# A nanobody against an HPt domain

A helix-borne tyrosine marks this site on an HPt domain-containing protein from Candidatus Competibacteraceae. Every structure and binding effect below comes from computation, not experiment.

Target: MGTTPALLNTETALAACRGDPVLAYTLIEQYRTHLPAEQAELVKALAATPPDWETIRKQVHRLQSGSAYLGIERIESAARTLEMALLAHPPTALLMGAWQALERAFDEFLAVPGEDWERRLGVVNRPTGGAVP

Starting nanobody: QVQLVESGGGLVQPGGSLRLSCAASGFLSNIVYWGWYRQAPGKQRELVARFINGRRAYYADSVKGRFTISGDNAKNTVYLQMNSLKPEDTAVYYCNAVEVNRGDDFRLDYYWGQGTQVTVSS

Co-folded model of the target and the binder:
């Protein structure tokens, strides 16, 4: 049974953009384009001596907020889990497990070509000059 | 507090031209969307033209080929060139902008102008 959060909840993304599929796709593509830089900053903060936990927590919180707003639910869920782990000060193994789950969520999202998101949001089938929903 | 201000409306004969302008009164750094809407008496507001940075402009079928949206990001200004105007283009025209805010909580901020009247009458 599928209880796994969605890679993209298109209903949420469209609602955030008041039903405008071109705006929704534009924001999803901007998110996708910036995600590798977000990941690199997190890796840099984790590699510091000692790890810069406050920077990581703040960045993961912002990631969770944007992901939730746009309906990117797997990254949202993994980011929330990592943020909660950081606040609870768990054993290192549990923290690294949450980190690895976030990395998998990034990889899954980035593996989907941008044109697939465009189609799923309904952009490709809109006539030039047609009404915005 | 940022405000959008339209200008350039007026009375024009059929076949005439007008150029509308819309300028933001304050700082906007992450505008992702500019739009022109219009509302005729007794009708719902409708999208006329839209510009998303890096994307092809969109036009309603009723204005395609006659209207052109353009922008000047350095001035936080959007324009609507309206040619070959018809009586059915008579409406209050509103500009709209969408800003992406990436603070602690991600959000979209929508801005609307107060509107400018365009009247096409012989």
């Amino acid at each position: 049974m599928g209880t796994t959060p969605a890679l993209l909840n298109t209903e949420t993304a469209l609602a955030a953009c008041r039903g405008d599929p071109v705006l929704a796709y534009t924001l999803i593509e901007q998110y996708r384009t910036h995600l590798p830089a977000e990941q690199a900053e997190l890796v840099k903060a984790l590699a510091a001596t000692p790890p810069d936990w406050e920077t990581i927590r703040k960045q993961v919180h912002r990631l969770q907020s944007g992901s939730a707003y746009l309906g990117i639910e797997r990254i949202e869920s993994a980011a929330r889990t990592l943020e909660m782990a950081l606040l609870a000060h768990p054993p290192t193994a549990l923290l690294m497990g949450a980190w690895q789950a976030l990395e998998r969520a990034f990889d899954e999202f980035l593996a989907v070509p941008g044109e697939d998101w465009e189609r799923r949001l309904g952009v490709v089938n809109r006539p030039t000059g047609g009404a915005v929903p | 507090q940022v405000q959008l201000v339209e200008s350039g409306g007026g009375l024009v004969q059929p076949g005439g031209s007008l150029r509308l302008s819309c300028a933001a009164s304050g700082f906007l750094s992450n505008i992702v969307y500019w739009g022109w809407y219009r509302q005729a008496p007794g009708k719902q507001r409708e999208l006329v033209a839209r510009f998303i940075n890096g994307r092809r402009a969109y036009y309603a079928d009723s204005v395609k080929g006659r209207f052109t949206i353009s922008g000047d990001n350095a001035k936080n200004t959007v324009y609507l060139q309206m040619n070959s105007l018809k009586p059915e283009d008579t409406a209050v025209y509103y500009c709209n902008a969408v800003e992406v805010n990436r603070g602690d909580d991600f959000r979209l901020d929508y801005y609307w102008g107060q509107g400018t009247q365009v009247t096409v009458s012989s």

Numbering runs sequentially along each chain, not by an antibody scheme. Substitutions are always in the binder, and each design is compared with the working design, the best so far.

## CDR3 and the edge of CDR2

Q: In CDR3, R102 hydrogen-bonds to target Q30, while F106 lies against target S65, G66, Y69 and L70 and makes a backbone hydrogen bond to S65. Would dropping R102L with F106L mean missing a better binder?

A: No, predicted binding falls sharply. No reliable pose emerges. Losing both a polar contact and a broad ring may be too much.

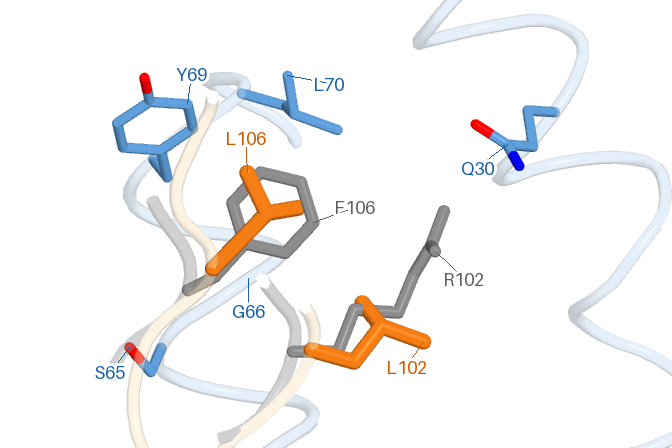
R102L and F106L near target Q30, S65, G66, Y69 and L70, with old side chains gray, new ones orange and target residues blue. In every panel, a dashed line is a polar contact in that particular model; the description keeps to bonds found in a majority of the models.

Q: V98 in CDR3 grazes target L23. How does V98F fare?

A: Worse, in the prediction. F98 reaches target R18, and binder D105 gains a hydrogen bond to target H61. These gains don't explain the decline; the ring may be too bulky here.

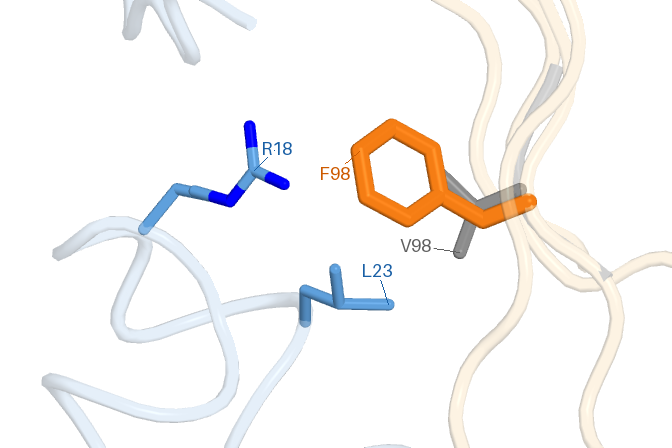
V98F beside target R18 and L23.

Q: R56 in CDR2 has no lasting target contact. What is the expected effect of R56S?

A: Essentially none. Serine makes no lasting contact either.

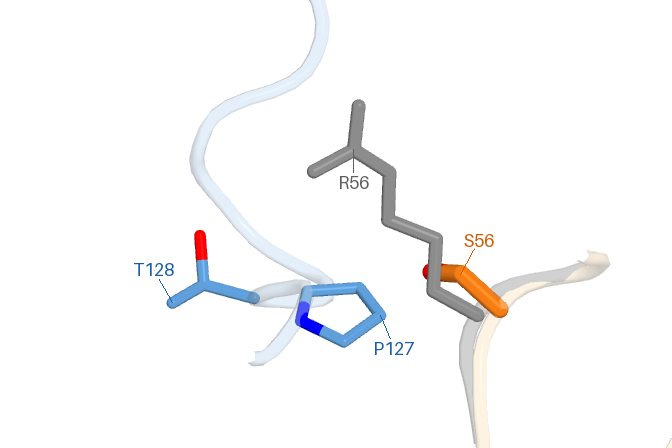
R56S near target P127 and T128.

Q: Y59 in CDR2 also lacks a steady contact. Which way, if any, would Y59H move binding?

A: Predicted binding stays put. Histidine is equally unengaged, so the choice of ring probably matters little.

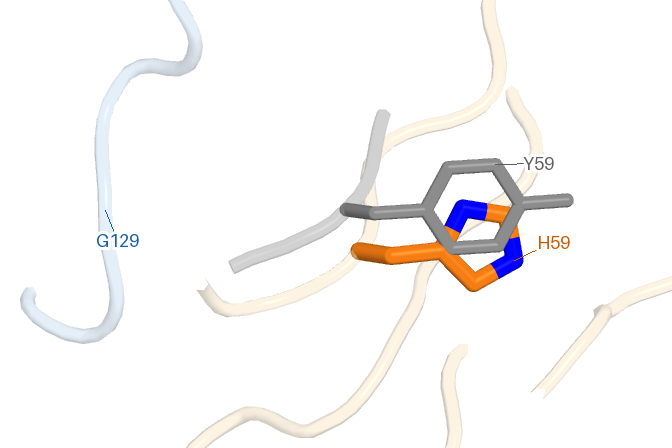
Y59H near target G129.

Q: In CDR3, G103 brushes target R62, and F106 covers the target's S65–L70 patch. Does G103L with F106I improve complementarity?

A: No, modelled binding is far worse. No dependable pose is found. Isoleucine may cover the patch poorly, or the loop may need glycine's flexibility.

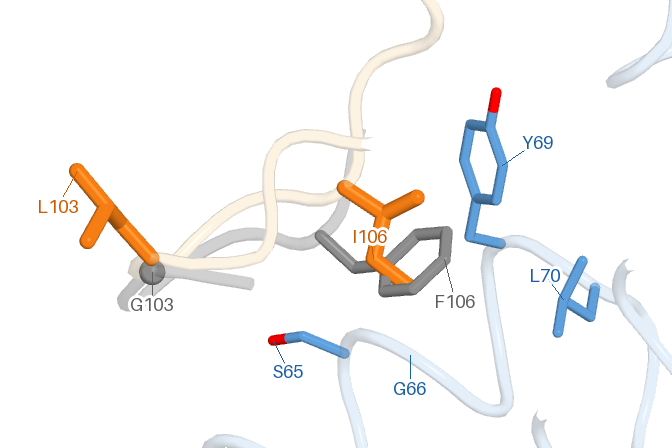
G103L and F106I by target S65, G66, Y69 and L70.

Q: Consider R102L alone, at the residue that hydrogen-bonds to target Q30. Would skipping it forfeit a better binder?

A: No, computed binding declines. Leucine cannot make that bond and only skims target R62. Binder D104 loses its backbone bond to target H61, and F106 its packing on target S65. The drop is smaller than with F106L included, suggesting that replacing the ring does its own damage.

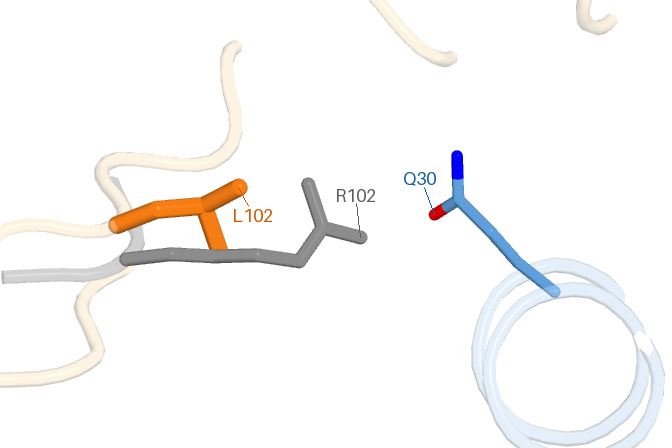
R102L near target Q30.

## CDR2 and the middle of CDR3

Q: Neither F51 nor N53 in CDR2 steadily touches the target. How does F51P with N53D compare?

A: It is predicted to fare better and becomes the working design. The pose shifts: P51 lightly touches target V22 and T26, while D53 stays unengaged. Binder Y33 gains packing on target T26 and L27 and a hydrogen bond to Q30. Binder I52 leaves target V22 and T26, and R55 leaves target Y25. A reshaped CDR2 may seat CDR1 better, though neither substitution can be credited alone.

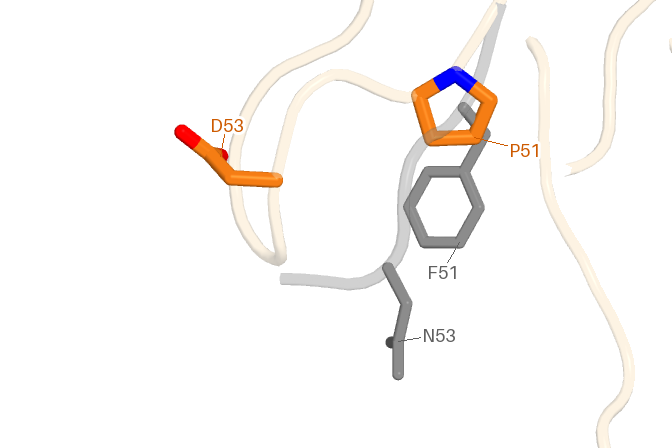
F51P and N53D, with the old binder laid onto the new pose and no target residue close enough to draw.

Q: D105 in CDR3 just reaches target H61 and S65. What should we expect of D105K?

A: Little change in predicted binding. K105 still grazes target S65. Binder Y58 and D61 pick up target N125 and D104 packs against target H61, while Y33 loses its bond to target Q30. Charge at this marginal position seems unimportant.

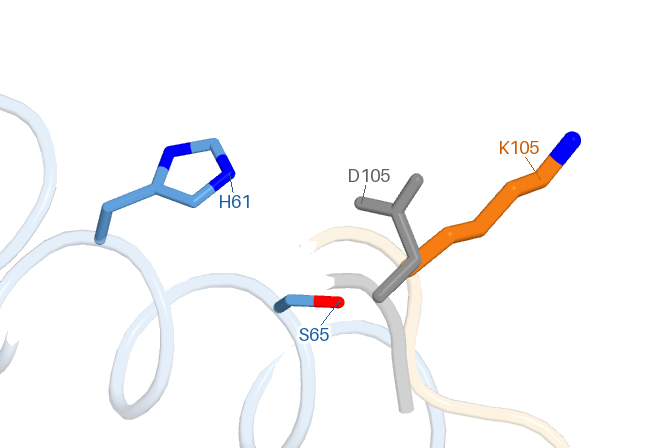
D105K beside target H61 and S65.

Q: D105 sits next to F106, whose ring rests on target G66, Y69 and L70. Where would D105R with F106D move binding?

A: Steeply downward, by computation. The complex has no trustworthy pose. Since lysine is tolerated at 105, the likelier cause is a carboxylate on a largely nonpolar patch.

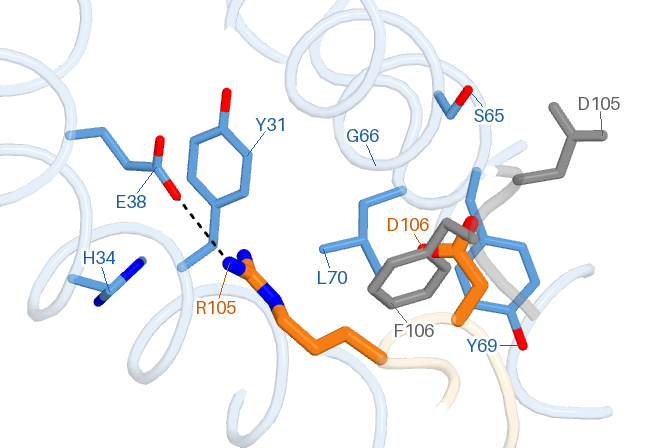
D105R and F106D near target Y31, H34, S65, G66, Y69 and L70.

Q: In CDR2, R50 forms a salt bridge with target D20 and lies along V22 and L23. R56 now pairs with target E118 and hydrogen-bonds to N125. Does R50E with R56N improve the fit?

A: No, predicted binding worsens greatly. The nanobody docks differently, with E50 packing on target P91 and T92 and hydrogen-bonding to T92 and A93; N56 has no steady partner. Repulsion between E50 and target D20 plausibly disfavors the previous pose, though R56N may contribute.

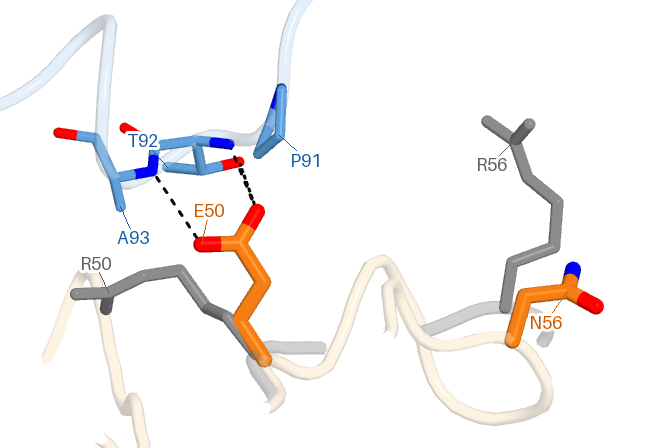
R50E and R56N near target P91, T92 and A93, with the old binder laid onto the new pose.

Q: In CDR3, V100 grazes target L27, and L108 nestles against target L27 and Y69. Would omitting V100I with L108P cost us a better binder?

A: No, it is expected to bind far worse. I100 packs on target L27, and P108 on target L23 and Y69. Binder W34, P51 and I52 gain contacts, but Y33 loses target L23 and L27, and R50 loses target L23. Proline may distort CDR3 and disturb this hydrophobic cluster, though its effect is not isolated.

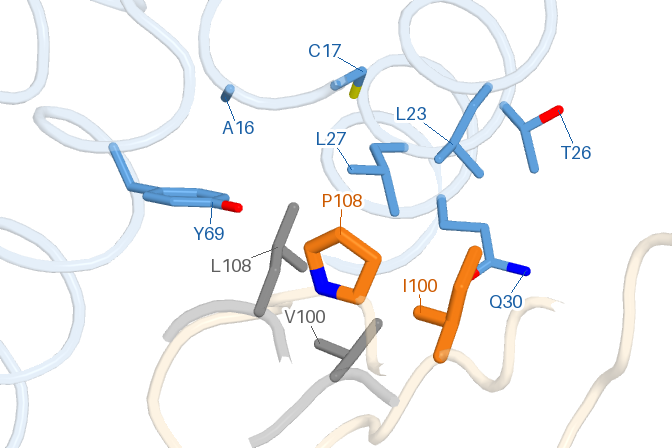
V100I and L108P among target L23, L27 and Y69.

## CDR1 and the neighboring loops

Q: Y33 in CDR1 lies on target L23, T26 and L27 and hydrogen-bonds to Q30. Y110 in CDR3 rests on target R18 and L23 and hydrogen-bonds to the C17 backbone. How does Y33I with Y110F fare?

A: Better, as modelled, and both are carried forward. I33 keeps the same packing partners, and F110 packs on target C17, R18 and L23. Binder P51, I52 and A57 gain contacts with the target's C-terminal tail, while R56 loses target E118. Both hydroxyls go, so nonpolar fit may matter more here than their hydrogen bonds; the credit cannot be divided.

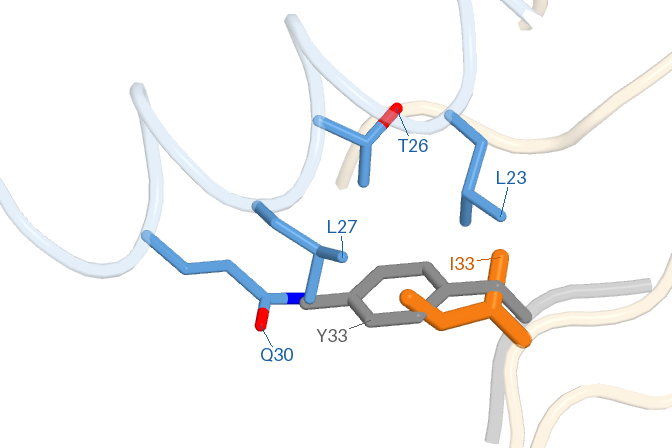
Y33I against target L23, T26, L27 and Q30.

Q: R107 in CDR3 only skims target Y69. What effect is expected from R107T?

A: No appreciable one. Threonine skims it too. Binder R56 regains target E118 while I52, A57 and Y58 lose tail contacts, so these outlying interactions look interchangeable.

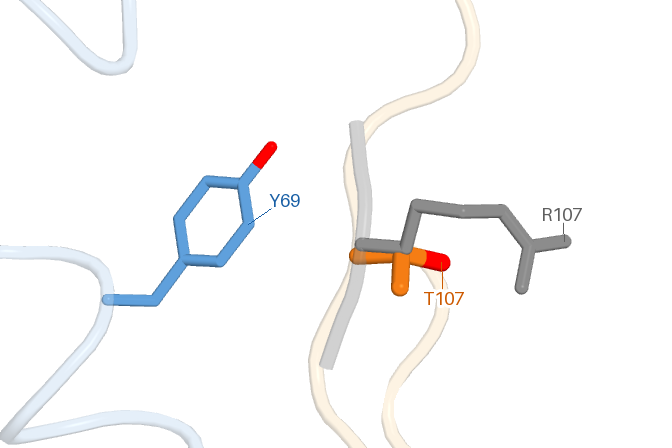
R107T beside target Y69.

Q: R56 currently leans on target P127. In which direction would R56W move binding?

A: Neither, according to the prediction. W56 packs on target R126 and P127 and makes a backbone bond with G130, but I52, A57 and Y58 lose tail contacts. The probably flexible tail seems to trade one grip for another.

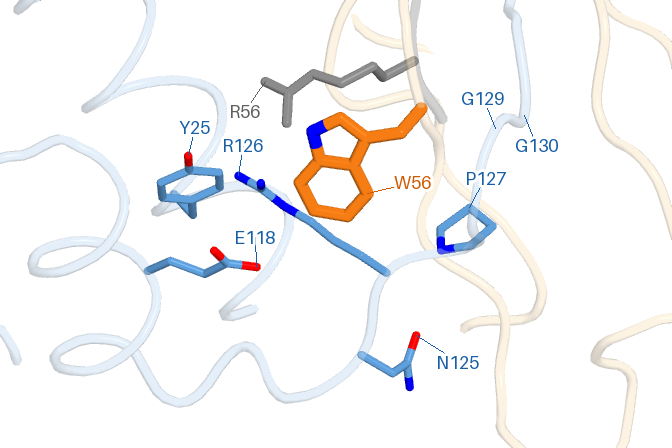
R56W near target N125, R126, P127 and G130.

Q: In CDR2, P51 touches target V132 and P133, and Y58 lies against target V22 and N125, hydrogen-bonding to the latter. Does P51V with Y58T improve complementarity?

A: No, computed binding is much worse. The pose shifts and neither new residue holds a contact. Binder I33 loses target L27, and framework residues Y37 and L47 lose target D20 and V22. Proline's rigidity, tyrosine's reach or both may have kept the nanobody seated.

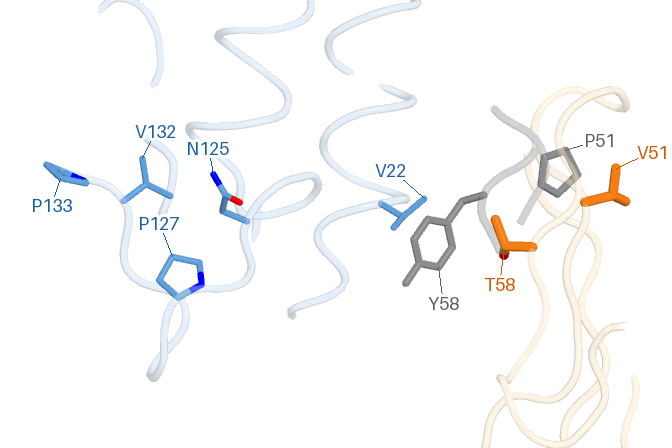
P51V and Y58T near target V22, N125, V132 and P133.

Q: I31 in CDR1 has no steady target contact. If we drop I31N, do we miss a better binder?

A: Yes, it is predicted to bind better and becomes the working design. N31 hydrogen-bonds to target Q30, although A57 and Y58 lose hydrogen bonds to the tail. An amide can both donate and accept hydrogen bonds, which probably suits this glutamine.

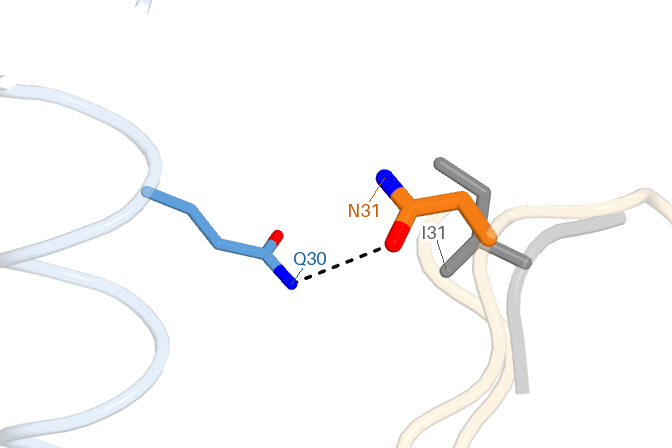
I31N beside target Q30.

## CDR3 around target Y69

Q: F106 spans target S65, G66, Y69 and L70, and R107 brushes Y69. How does F106W with R107K compare?

A: It is modelled to fare worse. W106 keeps the backbone bond to target S65 and the other packing partners, but no longer packs on S65. K107 still brushes target Y69, and D104 loses its bond to target H61. Because 107 tolerates threonine, the larger ring is the likelier cause.

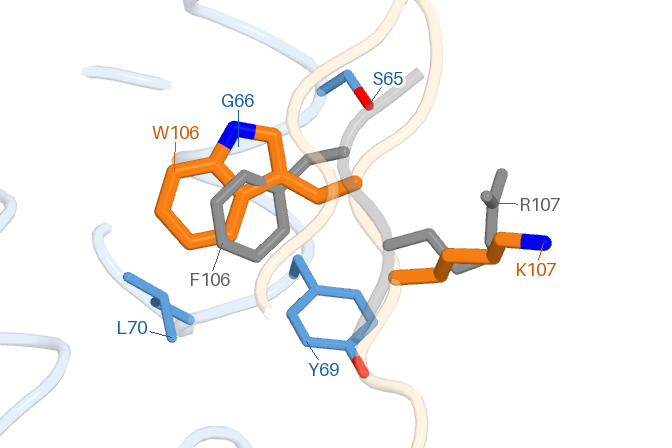
F106W and R107K by target S65, G66, Y69 and L70.

Q: L108 sits against target L27 and Y69, with a backbone hydrogen bond to Y69. What is the expected effect of L108Q?

A: A large loss of predicted binding. Q108 still touches target L27 and hydrogen-bonds to target Y69 and the A16 backbone. Binder R102, D105 and F106 gain contacts, but D104 and F106 lose their backbone bonds to target H61 and S65, and R50 loses target L23. A polar amide in this greasy spot apparently unsettles CDR3.

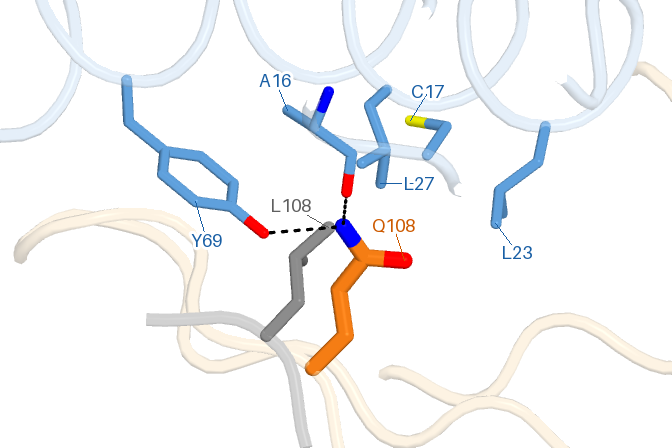
L108Q among target A16, C17, L23, L27 and Y69.

## What this target wants

The best design carries I31N, Y33I, F51P, N53D and Y110F. Its interface is confidently modelled, and it is predicted to bind far better than the start.

Final nanobody: QVQLVESGGGLVQPGGSLRLSCAASGFLSNNVIWGWYRQAPGKQRELVARPIDGRRAYYADSVKGRFTISGDNAKNTVYLQMNSLKPEDTAVYYCNAVEVNRGDDFRLDFYWGQGTQVTVSS

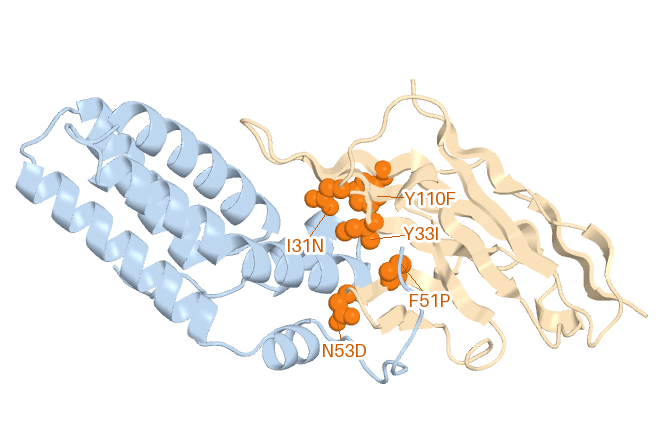
The final complex, with the target pale blue, the binder pale orange and side chains that differ from the start as orange spheres.

The predictions favor a nonpolar center: F106 over target G66, Y69 and L70, L108 between target L27 and Y69, and I33, V98, V100 and F110 around target L23 and L27. At the rim they favor matched polar partners, with N31 facing target Q30 and R50 and Y37 facing target D20. They also support keeping R102 and the P51, D53 and Y58 combination in CDR2, though those CDR2 residues are never tested singly.

Binder positions 56, 59, 105 and 107 tolerate the single substitutions tried, and new contacts with the target's tail are no dependable gain. The predictions argue against a bulky ring at 98, a polar side chain at 108 and, from paired substitutions, proline at 108, an acid at 50 or any of the tested replacements for phenylalanine at 106.